# Varying a nanobody against an Enterococcus cystatin domain-containing protein

The target is a cystatin domain-containing protein from Enterococcus.

Target sequence: MTEIDGGITIPESPTITDEHKKLVEEARKTLDDSSEAIPFALLGTQVVAGTNYWILCKVNMFGPTQSEKLVTYKINKNLQDEVTLLEATTFEF

Starting nanobody, numbered sequentially along the chain: QLQLVESGGGLVQAGGSMRLSCAASRNVILYGVGWHRQAPGKQRELVAKILVTVTGYADSVKGRFTISRDNTKNTVYLQMNSLKVEDTAVYYCAAFNFPSRPEYWGQGTQVTVSS

Backbone model:
Amino acid sequence: MTEIDGGITIPESPTITDEHKKLVEEARKTLDDSSEAIPFALLGTQVVAGTNYWILCKVNMFGPTQSEKLVTYKINKNLQDEVTLLEATTFEF
Amino acid sequence: QLQLVESGGGLVQAGGSMRLSCAASRNVILYGVGWHRQAPGKQRELVAKILVTVTGYADSVKGRFTISRDNTKNTVYLQMNSLKVEDTAVYYCAAFNFPSRPEYWGQGTQVTVSS
Repeated sequence: MTEIDGGITIPESPTITDEHKKLVEEARKTLDDSSEAIPFALLGTQVVAGTNYWILCKVNMFGPTQSEKLVTYKINKNLQDEVTLLEATTFEF
Repeated sequence: QLQLVESGGGLVQAGGSMRLSCAASRNVILYGVGWHRQAPGKQRELVAKILVTVTGYADSVKGRFTISRDNTKNTVYLQMNSLKVEDTAVYYCAAFNFPSRPEYWGQGTQVTVSS
């Protein structure tokens, strides 16, 4: 169990499970774009009234100059299993 | 807290190669880690970064520098090839954690490229 900053647990492995894929899929339902997100790393979790997840995704924007962005989604799953997208942060160079 | 220590700097002839190491006090696979440099009289600039498996480079070093990591040693590397006098600088390793966004900096290592 890796030590945490700000009450966040850093997993020993960033491995993405089917549950994480479903979380990203559900969280992204409120987005109105034609992009595709492929989760590939779990960055952290936090126990709240439910659980917060930070999941790193490759986000593909479809168009003439196809582009790929790295986006970290902060996702809450509450005690009623409701999923909310809290933040989306793009890693830029 | 995370501590970063750079090593591997020194004097090298133009056209030569050098590898810098950034040793972390704990696992940094889930941190963004970058190499920055500051030449005399200039502002510090980011030259390379790595996040998990994804890398990025400043235009001035593309094709010559490669960032990589060894997870078993908690170490991030900067391989510098085809060095130019203009690459002379103090090189700093920096890391940040996406959720909390604190920045951690090493003390720097001098790289001097002579003609």

Every structure and every effect on binding here is computed by a predictive model, not measured.

## Step 1: L30V

What happens when a CDR1 leucine is shortened to valine? The binder's Leu30 rests against the target's Ile10, Pro11, Pro14 and Leu43.

The variant scores far above the start. Val30 lets go of Ile10 but keeps the other partners, while the binder's Ile29, Val52 and Pro99 gain contacts with target Pro14, Ala41 and Leu43, respectively. The smaller side chain probably lets the surrounding loops settle closer. This design becomes the template, the running best on which further replacements are made.

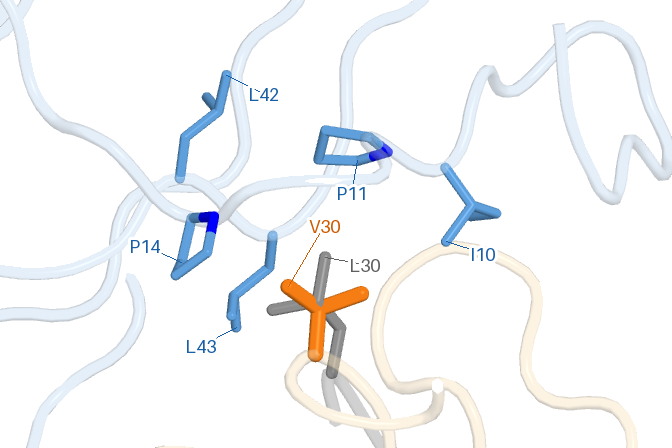
L30V among target Ile10, Pro11, Pro14 and Leu43, with the old side chain gray, the new one orange and target residues blue. These views use one predicted model apiece and draw its polar contacts as dashes; the text counts only contacts that most of the models share.

## Step 2: I29N and G56V

How does the binder respond to asparagine at 29 and valine at 56? Ile29 lies against target Pro14, and Gly56 in CDR2 only grazes target Phe93.

The pair is predicted to destabilize the complex severely, and the template stays. No reliable pose emerges, so contacts cannot explain why. Losing a hydrophobic partner for Pro14 could be responsible, as could losing glycine's backbone freedom.

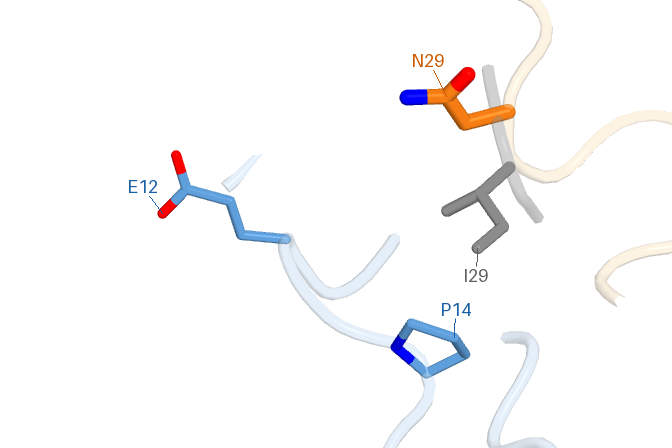
I29N beside target Glu12 and Pro14.

## Step 3: N97M and F98M

What do two methionines do in CDR3? The binder's Asn97 brushes target Ile10, while Phe98 leans on target Leu43.

This design scores about level with the template and is set aside. Met97 reaches target Ile8 and Ile10, and Met98 keeps Leu43, but the binder's Pro99 loses Ile8 and Leu43. Hydrophobic contact seems to be redistributed with little net gain.

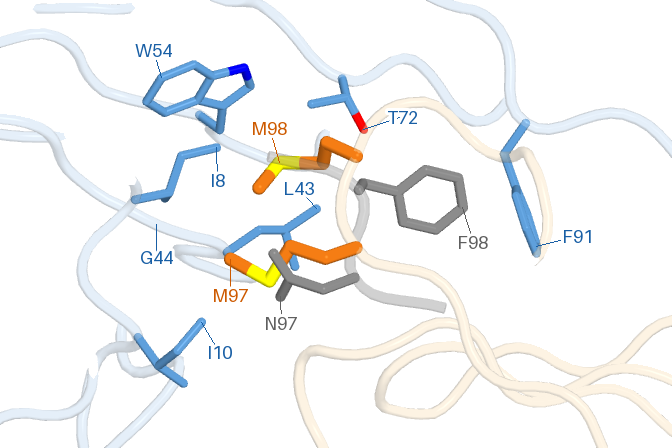
N97M and F98M with target residues including Ile8, Ile10, Leu43 and Trp54.

## Step 4: Y57R and P99V

What follows from putting arginine at 57 and valine at 99? Tyr57 in CDR2 skims target Phe93, and Pro99 in CDR3 nestles among target Ile8, Leu43 and Trp54.

Predicted binding hardly moves, and neither replacement is kept. Val99 holds Ile8 and Trp54, trading Leu43 for target Ile10 and Gly44. Elsewhere, the binder's Leu51 picks up Leu43 and its Asn27 hydrogen bonds to the backbone of target Glu12. Valine, compact and nonpolar, plausibly fills much the same role as proline.

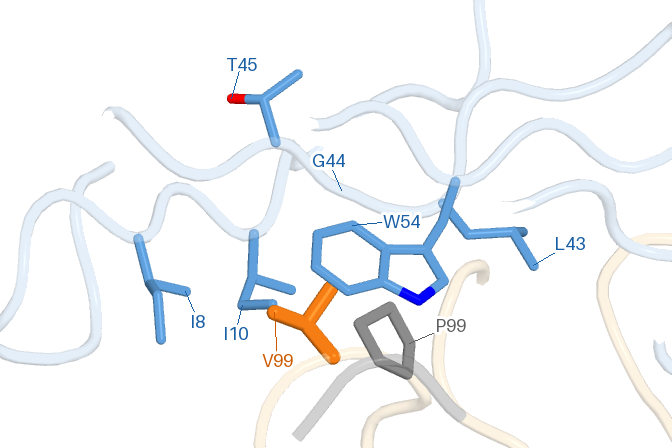
P99V near target Ile8, Ile10, Leu43, Gly44 and Trp54.

## Step 5: R26N

Does it matter if CDR1's Arg26 becomes a shorter, neutral asparagine? The arginine forms a salt bridge with target Glu3.

The replacement is predicted to diminish binding, so arginine stays. Asn26 finds no lasting partner and the pose shifts. The binder's Phe98 gains target Ile10 and Trp54, but Val30 loses target Pro14 and Pro99 loses target Leu43. In this template, the salt bridge may help orient the nanobody.

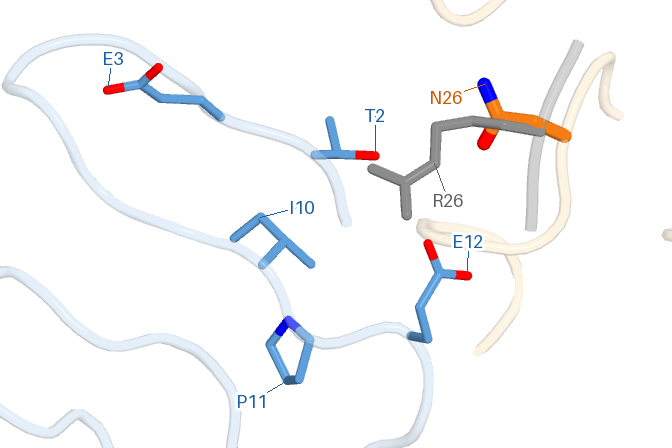
R26N with target Thr2, Glu3, Ile10, Pro11 and Glu12.

## Step 6: G32L

What if Gly32 in CDR1 acquires a leucine side chain? The glycine has no consistent contact with the target.

The variant scores on a par with the template, which is retained. Leu32 just reaches target Phe91, suggesting that there is room for it but little to grip.

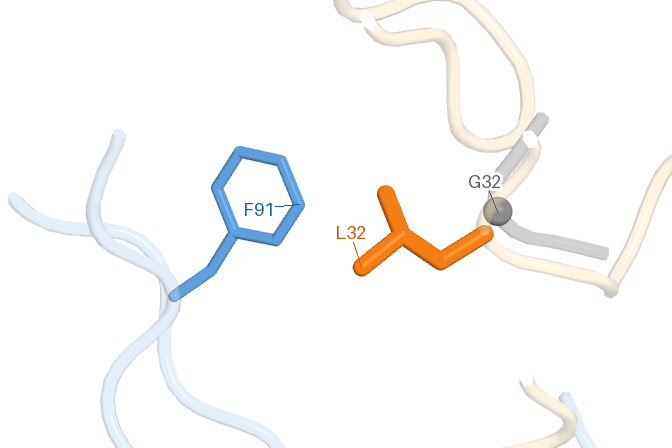
G32L next to target Phe91.

## Step 7: Y57F

What is the effect of removing the hydroxyl from the binder's Tyr57? This residue makes only glancing contact with target Phe93.

The predicted stability of the complex is essentially unchanged, and tyrosine remains. Phe57 meets Phe93 just as lightly, while the binder's Phe98 loses target Leu43. Together with the arginine tolerated in step 4, this suggests a peripheral position.

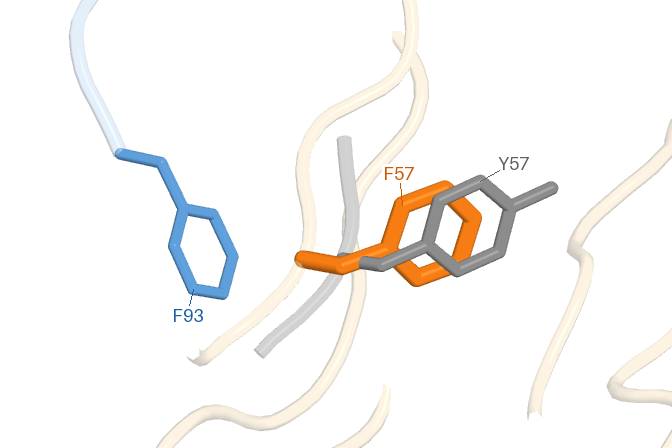
Y57F beside target Phe93.

## Step 8: G32L and P102R

How does leucine at 32 fare when paired with arginine at 102 in CDR3? Neither Gly32 nor Pro102 steadily engages the target.

Together they are predicted to stabilize the complex, and both enter the template. Leu32 lightly touches target Phe93, and Arg102 grazes target Asp5 and Gly6. The binder's Val54 gains Phe93 as Leu46 and Ala58 leave it, and Lys49 loses target Phe91.

Since G32L alone is neutral, the gain points to P102R, by itself or in concert with the leucine. A positive charge near Asp5 may help, as may freeing the loop from proline's constraint.

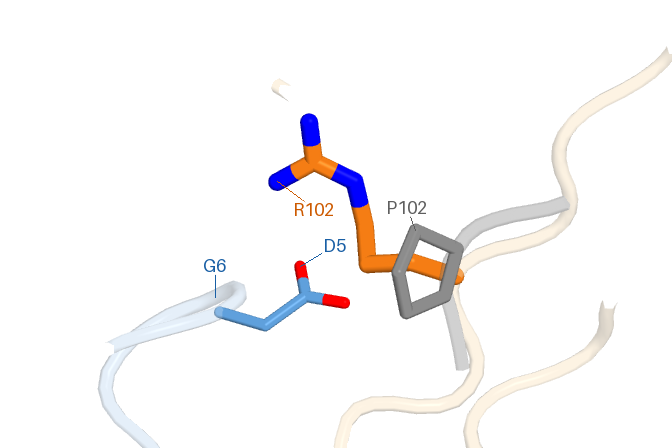
P102R near target Asp5 and Gly6.

## Step 9: T55Y

What does an aromatic ring do at position 55 in CDR2? The existing threonine sits at the fringe of target Phe93.

The design scores about the same as the template and is not carried forward. Tyr55 remains marginal to Phe93, and its neighbor Val54 loses target Phe40. The added bulk apparently finds little to cover.

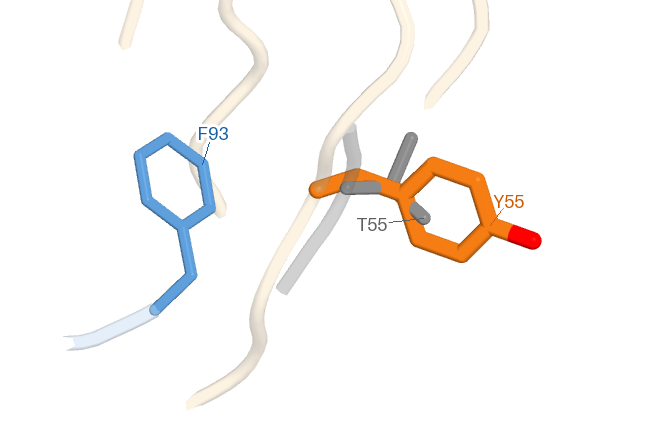
T55Y alongside target Phe93.

## Step 10: Y31V

How does valine compare with tyrosine at position 31 in CDR1? Tyr31 hydrogen bonds to target Asp5.

Valine scores below the template and is dropped. It cannot make that bond and only brushes target Ile10. The binder's Asn97 and Ser100 bond to Asp5 instead, evidently without making up the difference. Contacts lost from Val54 to target Phe93 and from Phe98 to target Phe91 may add to the cost.

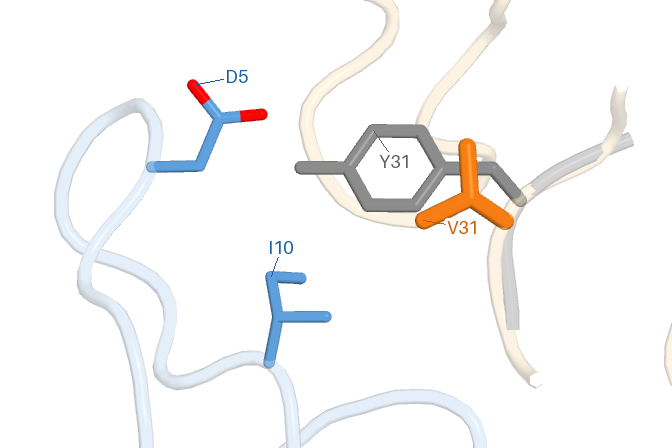
Y31V with target Asp5 and Ile10.

## Step 11: R26Y

What if the binder's Arg26 becomes tyrosine? In the current template, it lies along target Glu3 and hydrogen bonds to the backbone of target Ile4.

Binding is predicted to stay much the same, so the template stands. Tyr26 has no regular partner, and the nanobody shifts. Tyr31 loses its bond to target Asp5, while Leu46 and Ala58 return to target Phe93 in place of Val54. Such gains and losses may roughly cancel.

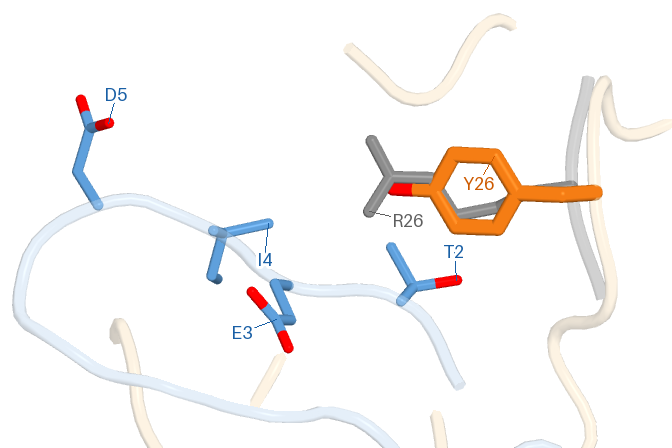
R26Y beside target Thr2, Glu3, Ile4 and Asp5.

## Step 12: R26N

How does asparagine at 26 behave in the present template? Unlike in step 5, Arg26 meets target Glu3 without a salt bridge, and it bonds to the target's Ile4 backbone.

This time the replacement scores roughly even with the template, though it is not adopted. Asn26 skims target Thr2, Tyr31 loses its bond to target Asp5, and CDR3 reshuffles its hydrophobic contacts. Arginine seems to matter less when its salt bridge is already absent, which also fits step 11. The cost of a replacement can depend on the rest of the design.

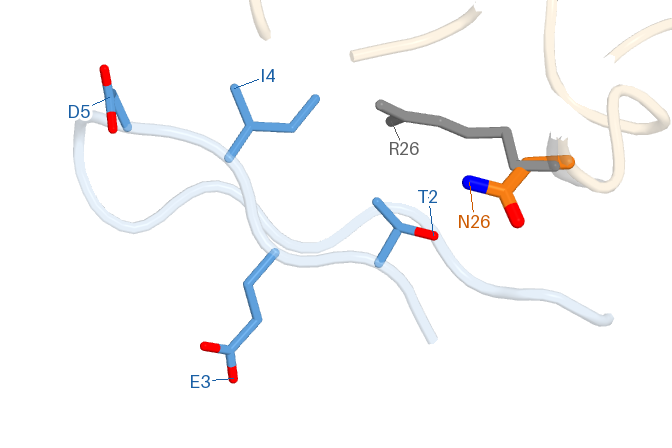
R26N near target Thr2, Glu3, Ile4 and Asp5.

## Step 13: F98H

What comes of a smaller, more polar ring at position 98 in CDR3? Phe98 now sits against target Trp54, Thr72, Thr89 and Phe91.

Histidine is predicted to boost binding and joins the template. It gives up Trp54 but keeps Thr72, Thr89 and Phe91, while the binder's Arg26 slips off target Glu3. A polar ring may better suit the threonine hydroxyls, although no new hydrogen bond appears to support that explanation.

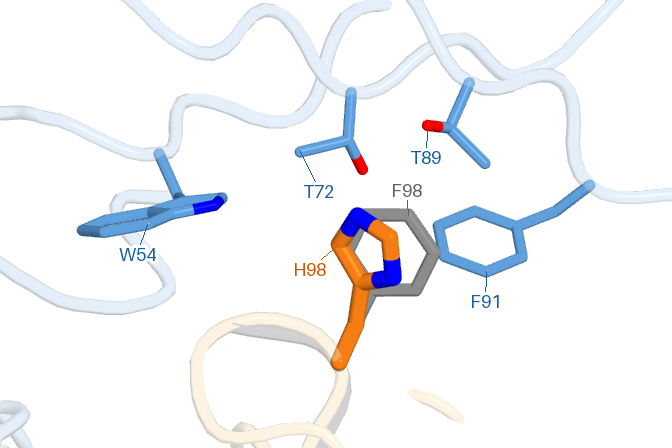
F98H among target Trp54, Thr72, Thr89 and Phe91.

## Step 14: V54L and N97S

What happens when position 54 grows and position 97 shrinks? Val54 in CDR2 contacts target Phe40, Leu70 and Phe93, while Asn97 has faint contacts with target Asp5, Ile10 and Leu43.

The complex is predicted to be about as stable as before, and neither replacement is retained. Leu54 keeps the same partners, and Ser97 stays loosely beside Asp5 and Ile10. The hydrophobic patch around Phe40 appears to accept either aliphatic side chain.

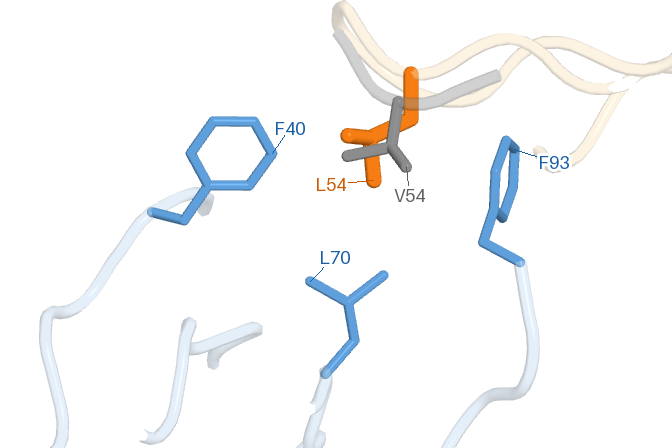
V54L with target Phe40, Leu70 and Phe93.

## Step 15: N97S

And what does serine at 97 do alone? It replaces the same asparagine at the edge of target Asp5, Ile10 and Leu43.

The variant scores close to the template, which stays in place. Ser97 just touches Ile10. The binder's Arg26 gains hydrogen bonds to the target backbone at Ile10 and Pro11, but Tyr31 loses its bond to Asp5. This suggests that step 14 hides no large opposing effects.

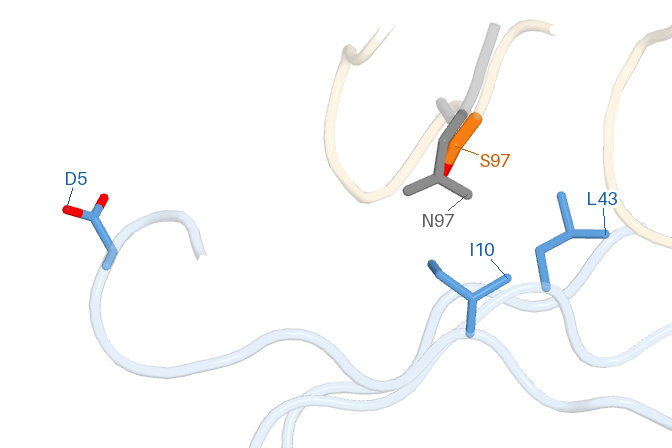
N97S near target Asp5, Ile10 and Leu43.

## Step 16: L32P

How does CDR1 respond to proline at position 32? In this template, Leu32 rests on target Phe93.

The design scores far below the template and is discarded. Pro32 makes no sustained contact, the binder's Leu51 and Val54 also lose Phe93, and His98 loses target Phe91. Because glycine is tolerated here in an earlier template without steady contact, the likelier cause is proline distorting the backbone.

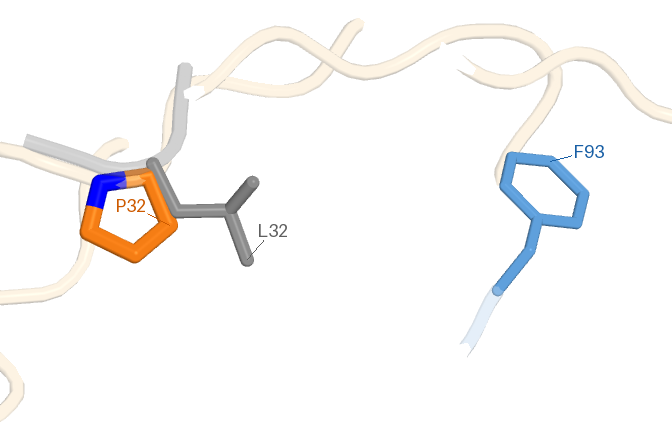
L32P beside target Phe93.

## Step 17: P99Y

What does tyrosine do in place of CDR3's Pro99? The proline is tucked against target Ile8, Leu43 and Trp54.

The replacement is predicted to diminish binding sharply, so proline stays. Tyr99 leaves Ile8, keeps Leu43 and Trp54, reaches target Phe91 and hydrogen bonds to target Thr72. Meanwhile, the binder's His98 loses target Thr72 and Thr89, and Leu32 loses target Phe93. Unlike the compact valine of step 4, the large ring probably crowds its neighbor out, at a cost that even new salt bridges from the binder's Arg26 and Arg102 do not cover.

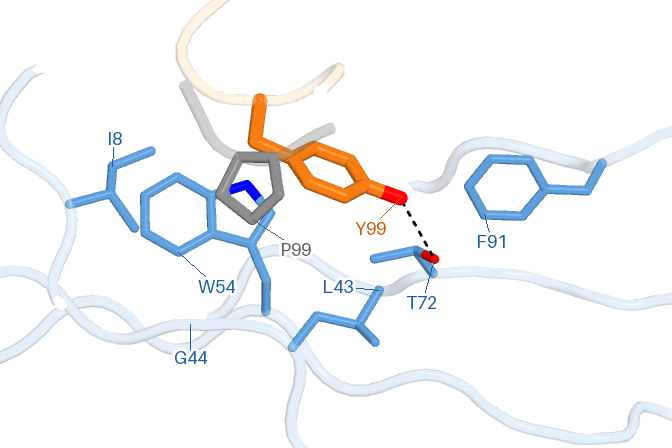
P99Y among target Ile8, Leu43, Trp54, Thr72 and Phe91.

## The design with L30V, G32L, F98H and P102R

The best design of the series is the template from step 13. It scores far above the start, and its interface is predicted with confidence.

Final sequence: QLQLVESGGGLVQAGGSMRLSCAASRNVIVYLVGWHRQAPGKQRELVAKILVTVTGYADSVKGRFTISRDNTKNTVYLQMNSLKVEDTAVYYCAAFNHPSRREYWGQGTQVTVSS

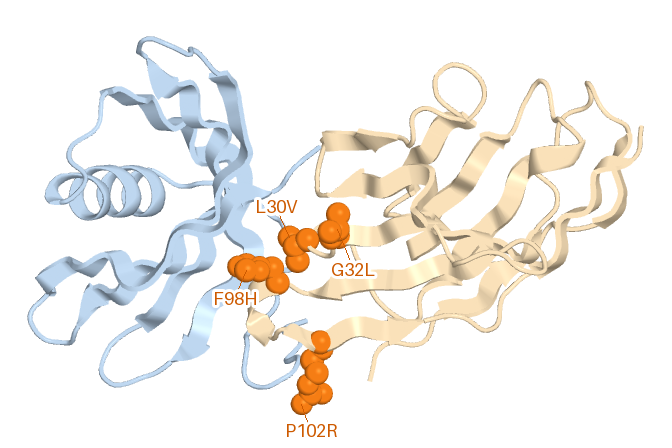
The whole final complex, with the target pale blue, the binder pale orange and the side chains that differ from the start as orange spheres.

## What this target wants from a binder

The predictions favor compact, nonpolar side chains around target Leu43: valine at binder position 30, facing target Pro11 and Pro14 with Ile29 alongside, and proline or possibly valine at 99, facing target Ile8 and Trp54. They also favor aliphatic cover from the binder's Leu32, Leu51 and Val54 over the surface formed by target Phe40, Leu56, Leu70, Phe91 and Phe93.

Where the target is more polar, the preferred design puts histidine at 98 beside target Thr72 and Thr89, and surrounds target Asp5 with hydrogen-bonding Tyr31 and Tyr104 and positively charged Arg102. The binder's Arg101 pairs with target Glu87, and Lys49 bonds to the backbone of target Glu92, though positions 49, 101 and 104 are never varied.

Binder positions 55, 57 and 97 appear tolerant, and the value of Arg26 depends on context. The predictions disfavor proline at 32, bulky tyrosine at 99, valine at 31, and the combination of I29N with G56V.